# Designing an antibody Fv against a bacterial ferredoxin

Target sequence: MTNMTHAHSHPDTCFTCAEACERCVTACLEMGDQDSKHHDLTLCIQLCRDCADICTLCGRLDARGSQFSKQFMQLCADVCEACATECEKHADHHAHCKACAEACRRCAEECRQMAN

Starting Fv: VH: EVQLQQSGPELVQPGASVKISCKTSGYIEDVRFMHWVKQSHGKSLEWIGGISTRKGEASYKQSFKDKATLTVDKSSSTAYMELNSLTSEDSAVYYCATLLFDYWGQGTLVTVSA VL: DILLTQSPAILSVSPGERVSFSCRASQSVSDALHWFQQRINGSPRLLIEYATKLASGIPSRFSGSGSGTDFTLTINSVESEDIADYYCQQSKSLPRTFGSGTKLEIK

Predicted complex (target, then binder):
């Protein structure tokens, strides 16, 4: 059956990062302004929104073999690195921030290697 | 979890070539990127280069561009590094490692006879 | 290329002592600094990623600190299985580079 030869156990890194970033933004907004150990989440939300958009475009350019893909991967790596660093400040208290940071670190490393 | 199994030790003559293999436990495409690292006896680790396991595109440290050739065979889930024009300076243990260096092969000793 | 300078070359301590390893980068690597352990005849093993994150399966006696150019790996209470060489690596800029290593000896 030819369908079995196209199965992958590891999804695309850029799209996985974009999804993790969207889930992180949503989770941060749902927590609202709780007074416990909440840090200011504004920068985390801003970077995750930018990262989700940039990773989505990066994955699309890569899938179509765009001549601009490698240049865009350089930006994608920088944005993912910034997003991961910020999300890690919140990872001990927020599972979605931890997951986002991990996805962003992998995406940044892969993009940096692929951009040459 | 990924397991990387490298080919066995090589004893070769100066001027020869050697091809080292690194077989993954699952589909190599799912690894996405494979690094290669050199460790000479009594010396630190040196990054040689790496290869996209899906695209087959390699990148190299400048000093290794004319020494090493990286390839991937998807059908056997194996990455390869070929070292050409061997000299005694190429005697080392060579490692493959995954994108984040969280999984490493066991190493392949290459000895270039004097 | 970013040069990573590790010091000292050899650390000799007694079991239970606290030990610290230094890694200095020739230019900022932000937090993209990682630490590896290599036991005799073994492959390198990831200990700390991104300066402070403990890798999966690594005992909590290991910790990392620093950012930019100055980084430290610390073993809070050294155990006999910690006899190894320790290396830092940066991933901020290609080519990836490693430090020269610090050998840990137990008295």

The site on this bacterial ferredoxin is mostly helical, with charged residues such as Glu88, Arg105, Glu109 and Glu110, a patch formed by Gln113 and Met114, and a loop carrying His10. Numbering is sequential along each chain. Binder residues are marked VH or VL, and unmarked residues belong to the target.

Nothing here is measured: every structure and effect is a computed prediction. Each candidate is compared with the parent sequence, the best design up to that point.

## The VL loops and their VH neighbours

For VL Asp31Glu/Lys53Asp/Ser91Arg, predicted binding points sharply downward. In the parent, VL Asp31 pairs with Arg105 and hydrogen-bonds to Thr85, VL Lys53 pairs with Glu88, and VL Ser91 hydrogen-bonds to Glu109. The candidate has no reliable pose, so its contacts are unknown. Putting an acid opposite Glu88 is a plausible cost.

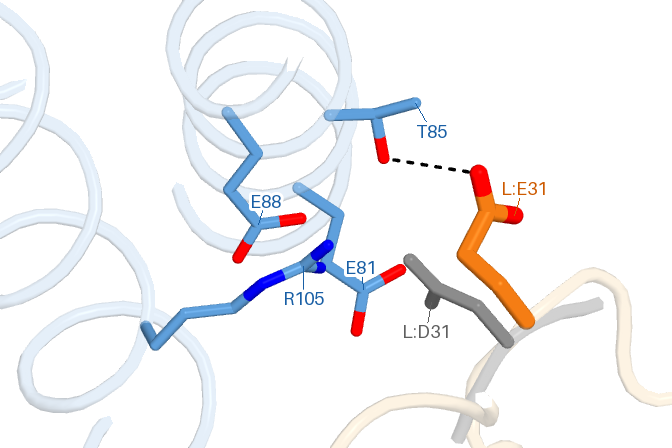
VL Asp31Glu near Glu81, Thr85, Glu88 and Arg105, with the old side chain gray, the new one orange and target residues blue. Dashes in these pictures mark polar contacts in a single prediction; the description keeps to bonds found in a majority of the models.

It seems that VH Asp30Thr/Leu99His is strongly unfavorable to modelled binding. VH Asp30 in CDR-H1 hydrogen-bonds to Ser9 and lies against His10, while VH Leu99 in CDR-H3 rests on Glu109 and Glu110. The candidate cannot be placed with confidence. A polar ring may fit those side chains less well than leucine.

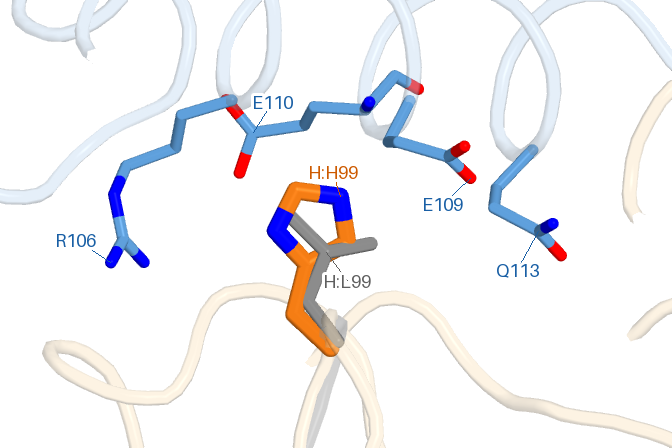
VH Leu99His beside Arg106, Glu109, Glu110 and Gln113.

Introduced into this binder, VH Ser52Ala/Ser59Tyr with VL Leu94Tyr is a large predicted setback. In the parent, VH Ser52 touches Met114, VH Ser59 grazes Gln113 and Asn116, and VL Leu94 leans on Gln113. No dependable pose emerges, perhaps because the tyrosines crowd this helix end.

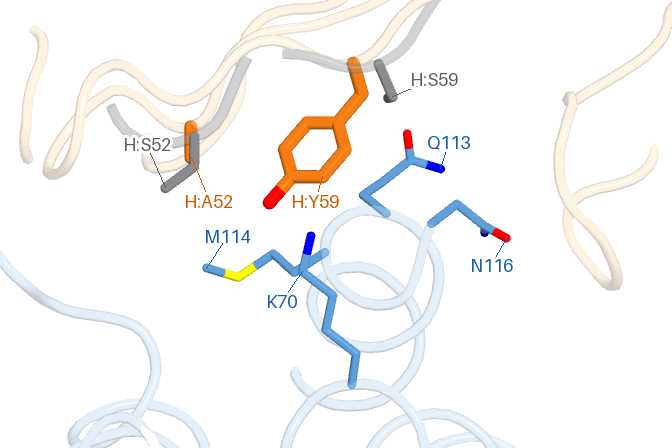
VH Ser59Tyr/Ser52Ala near Lys70, Gln113, Met114 and Asn116.

Should VH Leu100Thr and VL Asp31Gln/Lys92Arg be made, recognition is expected to deteriorate badly. The edits shorten the leucine lying on Glu109, remove the charge paired with Arg105, and enlarge a cation that pairs with Glu81 but sits near Arg112. With the pose uncertain, none can be singled out.

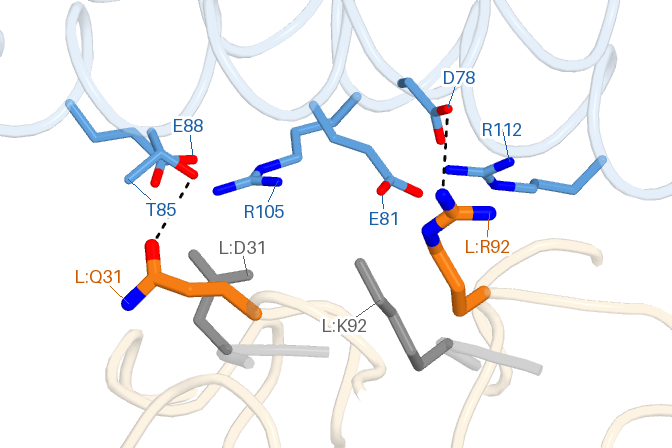
VL Lys92Arg/Asp31Gln near Glu81, Thr85, Arg105 and Arg112.

With VH Arg54Thr and VL Asp31Tyr/His34Asn, computed binding falls steeply. VH Arg54 only brushes His10 in the parent, as VL His34 does Glu109. A bulky tyrosine replacing the partner of Thr85 and Arg105 could be responsible, but no trustworthy pose is available to check.

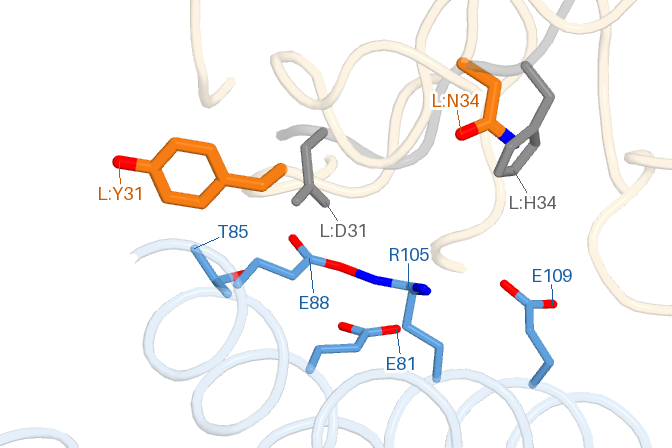
VL Asp31Tyr/His34Asn near Thr85, Arg105 and Glu109.

## The centre: Thr13, Glu109 and Glu110

VH Arg32Ser/Leu99Gln appears unfavorable to predicted binding. VH Arg32 hydrogen-bonds to Thr13 and forms a salt bridge with Glu110; serine hardly reaches either. VH Gln99 stays on Glu109 and gains a hydrogen bond to the Arg106 backbone, but leaves Glu110. Losing hold of Glu110 is a likely cost.

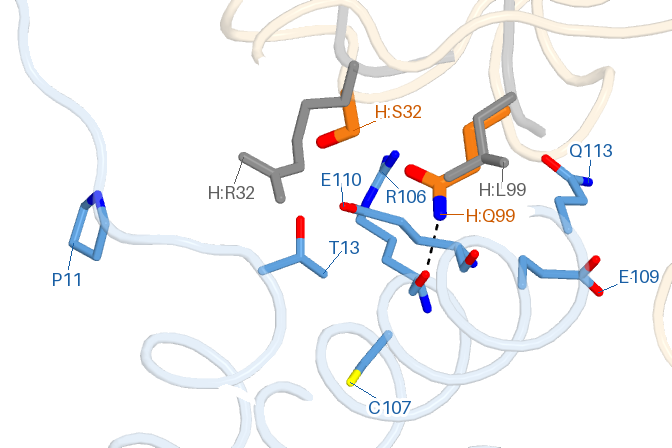
VH Leu99Gln/Arg32Ser near Thr13, Arg106, Glu109 and Glu110.

In this binder, VH Arg32His with VL Asp31Asn/Ser91Arg is a predicted improvement. VH His32 keeps the Thr13 bond but gives up Glu110. VL Asn31 sheds the Arg105 salt bridge along with the repulsion from Glu81 and Glu88, and VL Arg91 turns a hydrogen bond to Glu109 into a salt bridge. Elsewhere, VH Arg54 settles on His10, VH Glu57 replaces VH Lys55 against Met114, and VL Lys92 loses Glu81.

A better charge match to the glutamates may explain the gain. VL Ser91Arg also appeared in the first candidate, so its companions matter. All three edits enter the parent sequence.

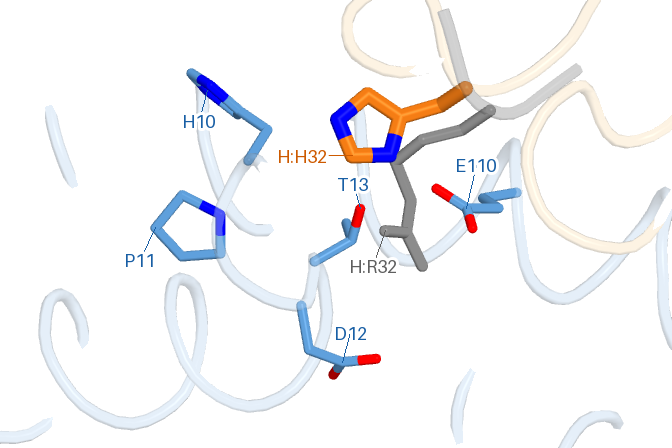
VH Arg32His near His10, Thr13 and Glu110.

If VH Leu100Met and VL Lys53Ser/Arg91Asp are made, modelled recognition deteriorates sharply. VH Leu100 lies on Arg106 and Glu109 in this parent, and VL Lys53 only skims Glu88. The candidate's placement is unresolved, but swapping the cationic partner of Glu109 for an acid suggests repulsion.

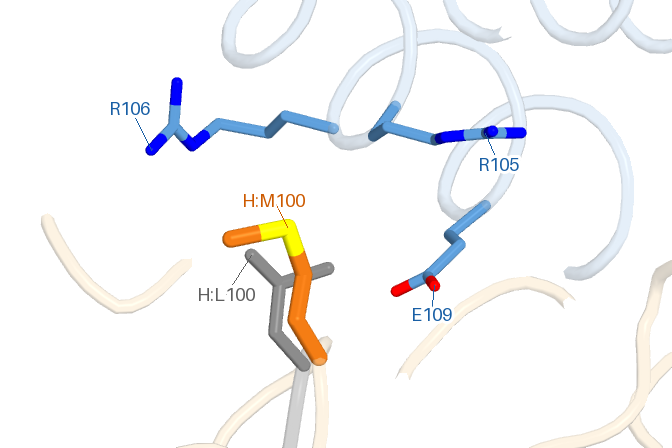
VH Leu100Met beside Arg105, Arg106 and Glu109.

For VH Phe33Trp/Ser52Gly with VL Tyr50Arg, the predicted direction is steeply downward. VH Phe33 covers Gln113 and Met114, and VH Ser52 also meets Met114. VL Tyr50 in CDR-L2 lies against Arg105 while bonding to Glu109. No firm pose results; arginine there would put like charges together, which may contribute.

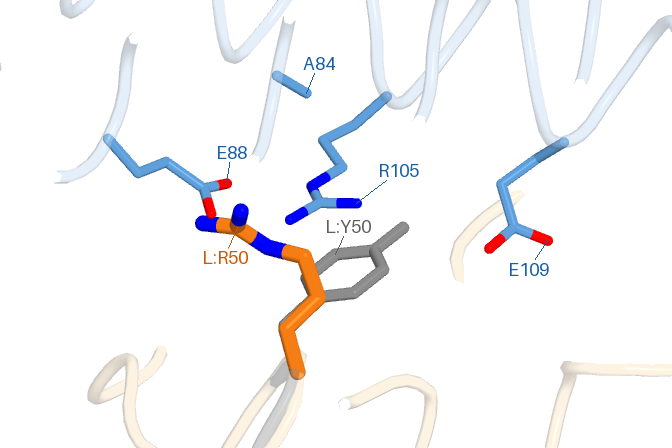
VL Tyr50Arg laid onto the earlier design's pose, near Glu88, Arg105 and Glu109.

It seems that VH Glu29Trp/Arg54Lys with VL Tyr50Arg is highly unfavorable in the prediction. The parent's VH Glu29 grazes His8, and its VH Arg54 lies on His10 and bonds to that residue's backbone. Again the pose is unreliable. The shared VL Tyr50Arg draws suspicion, although it is never tested alone.

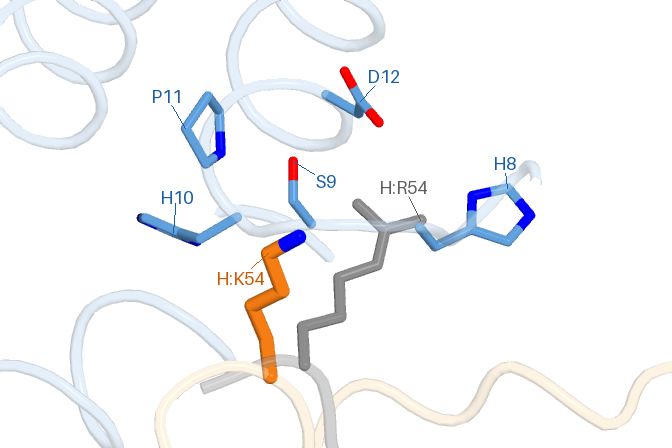
VH Arg54Lys near Ser9, His10, Pro11 and Asp12.

Introduced together, VH His32Gln and VL Arg96Ser improve predicted binding. Where histidine bonds only to Thr13, VH Gln32 also bonds to Arg106 and Glu110. An amide both donates and accepts hydrogen bonds, which suits neighbours of opposite charge. VL Ser96 abandons the salt bridge to Glu109, but VL Arg91 still supplies one.

VH Arg54 trades the His10 backbone for Thr13, VL Lys92 regains Glu81, and VH Leu100 leaves Arg106. Neither edit is isolated, and both are carried forward.

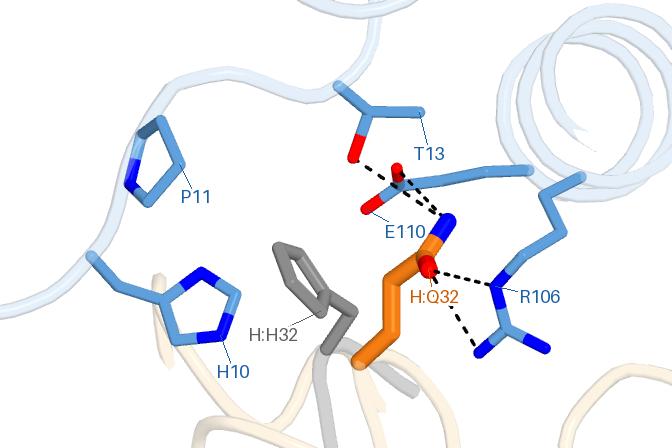
VH His32Gln near Thr13, Arg106 and Glu110.

Should VH Gln32Arg and VL Arg91Ser be made, recognition is predicted to deteriorate greatly. VH Arg32 keeps Thr13 and rests on Glu110, but loses the hydrogen bonds to Arg106 and Glu110. VL Ser91 offers Glu109 only a hydrogen bond. With serine also at VL 96, that glutamate has no salt bridge from CDR-L3, which may account for the size of the drop.

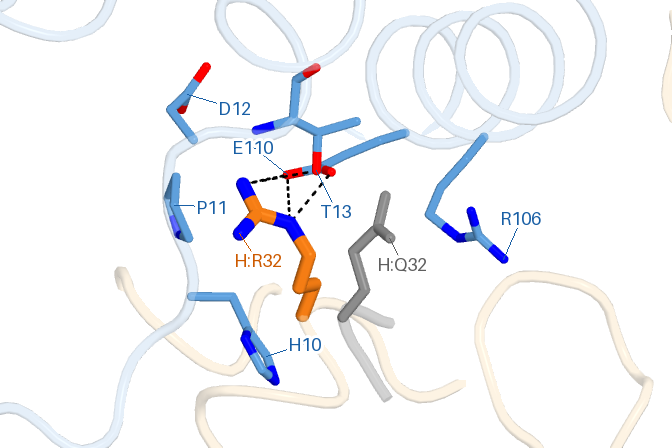
VH Gln32Arg near Thr13, Arg106 and Glu110.

## The VH loops, from His6 to Met114

VH Phe33Gln/Leu99Glu sends computed binding far downward. It removes the ring covering Gln113 and Met114 and replaces the leucine lying across Arg106, Glu109 and Glu110 with an acid. The model finds no convincing pose; lost packing and repulsion from the glutamates are both plausible causes.

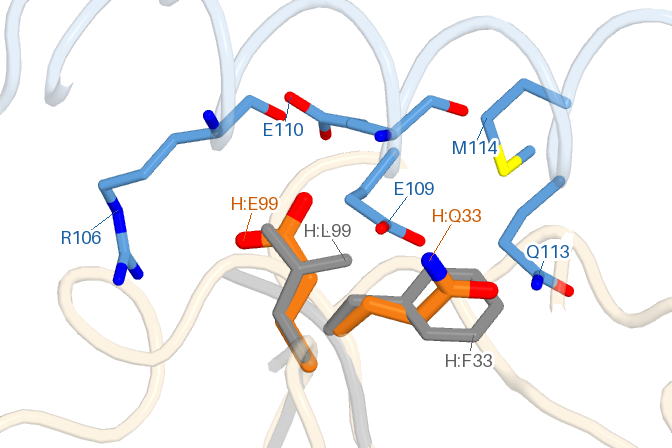
VH Leu99Glu/Phe33Gln laid onto the earlier design's pose, near Glu109, Glu110, Gln113 and Met114.

VH Glu29Ala/Asp30Ala/Ser52Thr looks unfavorable to modelled binding. In this parent, VH Glu29 hydrogen-bonds to His6 and VH Asp30 to His10. Neither alanine keeps a steady contact, and VH Arg54 loses His10 and Thr13. VH Thr52 meets Met114 as serine does, so release of the histidine loop is the likelier explanation.

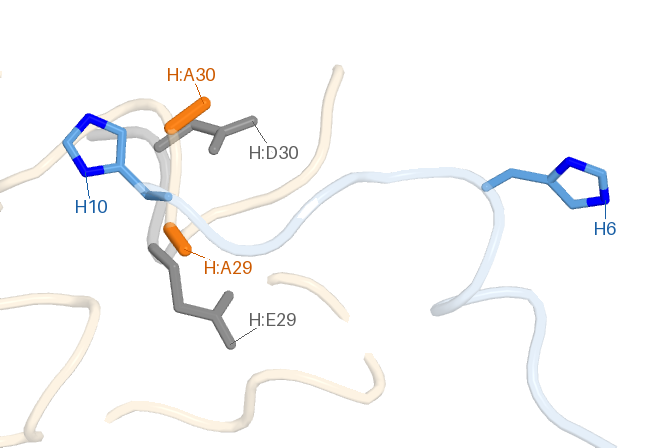
VH Asp30Ala/Glu29Ala beside His6 and His10.

In this binder, VH Asp30Arg/Gln32His/Glu57Lys is a predicted setback. VH Arg30 touches His10 without the hydrogen bond, and VH His32 barely reaches Thr13 and Glu110. VH Lys57 replaces a salt bridge to Lys70 with like charges, and both it and VH Phe33 leave Met114. New packing by VH Tyr27 on His10 and VH Leu100 on Arg106 apparently cannot compensate.

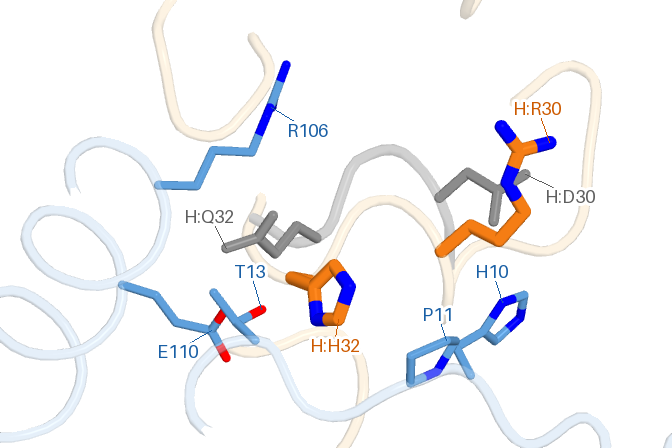
VH Gln32His/Asp30Arg near His10, Thr13, Arg106 and Glu110.

If VH Gln32Arg and VL Asn31Asp/Ser96Arg are made, recognition is expected to deteriorate. Yet salt bridges form: VH Arg32 with Asp12 and Glu110, VL Asp31 with Arg105, and VL Arg96 with Glu109. Against that, VL Asp31 sits near the like-charged Glu88, VL Lys53 loses Glu88, and VH positions 32 and 99 both lose Arg106. These losses may outweigh the new pairs, since a salt bridge must also pay for displacing water.

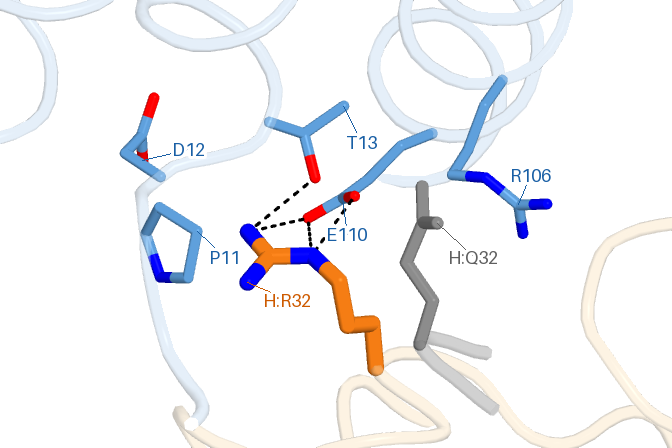
VH Gln32Arg near Asp12, Thr13, Arg106 and Glu110.

## The Glu88 flank and nearby loops

For VH Ser52Gly/Leu100Met with VL Lys53Arg, predicted binding moves downward. VH Met100 extends from Glu109 onto Arg105 and Arg106, and VL Arg53 keeps the Glu88 salt bridge while adding packing. However, VH Gly52 scarcely meets Met114, VH Gln32 loses its Glu110 bond, and VH Arg54 shifts from Thr13 to Asp12. The contacts do not clearly explain the net result.

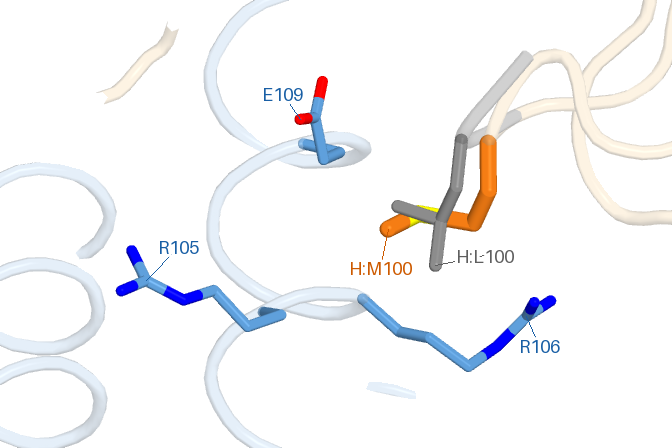
VH Leu100Met beside Arg105, Arg106 and Glu109.

It seems that VH Glu29Arg with VL Lys53Ile/Arg91Trp is very unfavorable to computed binding. The edits reverse the charge beside His6 and put hydrophobic groups in place of the cations paired with Glu88 and Glu109. No credible pose remains, perhaps because those acids are left poorly partnered.

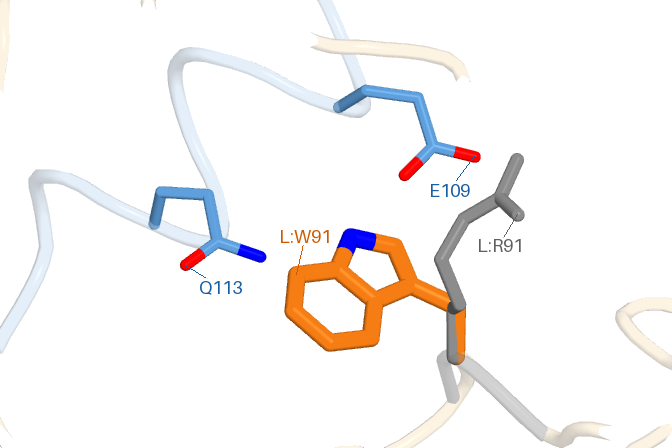
VL Arg91Trp laid onto the earlier design's pose, near Glu109 and Gln113.

## The interface as a whole

The best design carries VH Arg32Gln and VL Asp31Asn/Ser91Arg/Arg96Ser. Its interface is confidently modelled, and its predicted binding is far better than that of the starting Fv.

Final Fv: VH: EVQLQQSGPELVQPGASVKISCKTSGYIEDVQFMHWVKQSHGKSLEWIGGISTRKGEASYKQSFKDKATLTVDKSSSTAYMELNSLTSEDSAVYYCATLLFDYWGQGTLVTVSA VL: DILLTQSPAILSVSPGERVSFSCRASQSVSNALHWFQQRINGSPRLLIEYATKLASGIPSRFSGSGSGTDFTLTINSVESEDIADYYCQQRKSLPSTFGSGTKLEIK

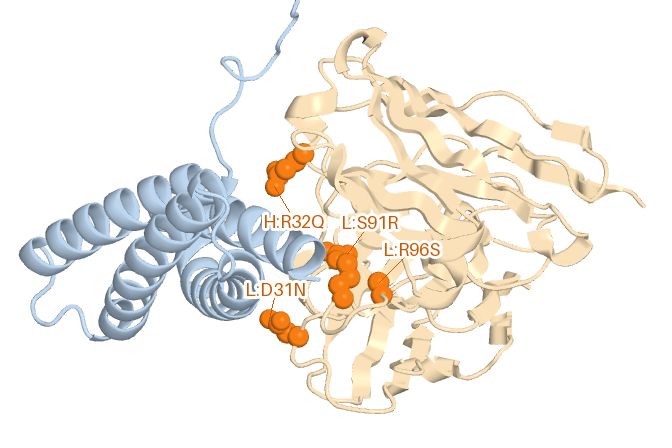
The whole final complex, with the target pale blue, the binder pale orange and side chains that differ from the start as orange spheres.

Because edits always come in groups, preferences at single positions are inferences. At the centre, the predictions favor a cation at VL 91 for Glu109, supported by VL Tyr50 and by leucines at VH 99 and 100, with serine sufficient at VL 96. They favor glutamine at VH 32 to link Thr13, Arg106 and Glu110, and a small neutral amide at VL 31 to meet Thr85 between the glutamates.

Around the rim, they favor acids at VH 29 and 30 for His6 and His10, and VH Arg54 for His10 and Thr13. VH Phe33, VH Ser52 and VL Leu94 cover the Gln113 and Met114 patch. Opposite charges complete the fit: VH Lys55 with Asp62, VH Glu57 with Lys70, VL Lys53 with Glu88, and VL Lys92 with Glu81.

The predictions argue against acids facing Glu88 or Glu109, cations facing Lys70 or Arg105, new bulky aromatics at the positions tried, and extra salt bridges gained at the expense of neighbouring contacts.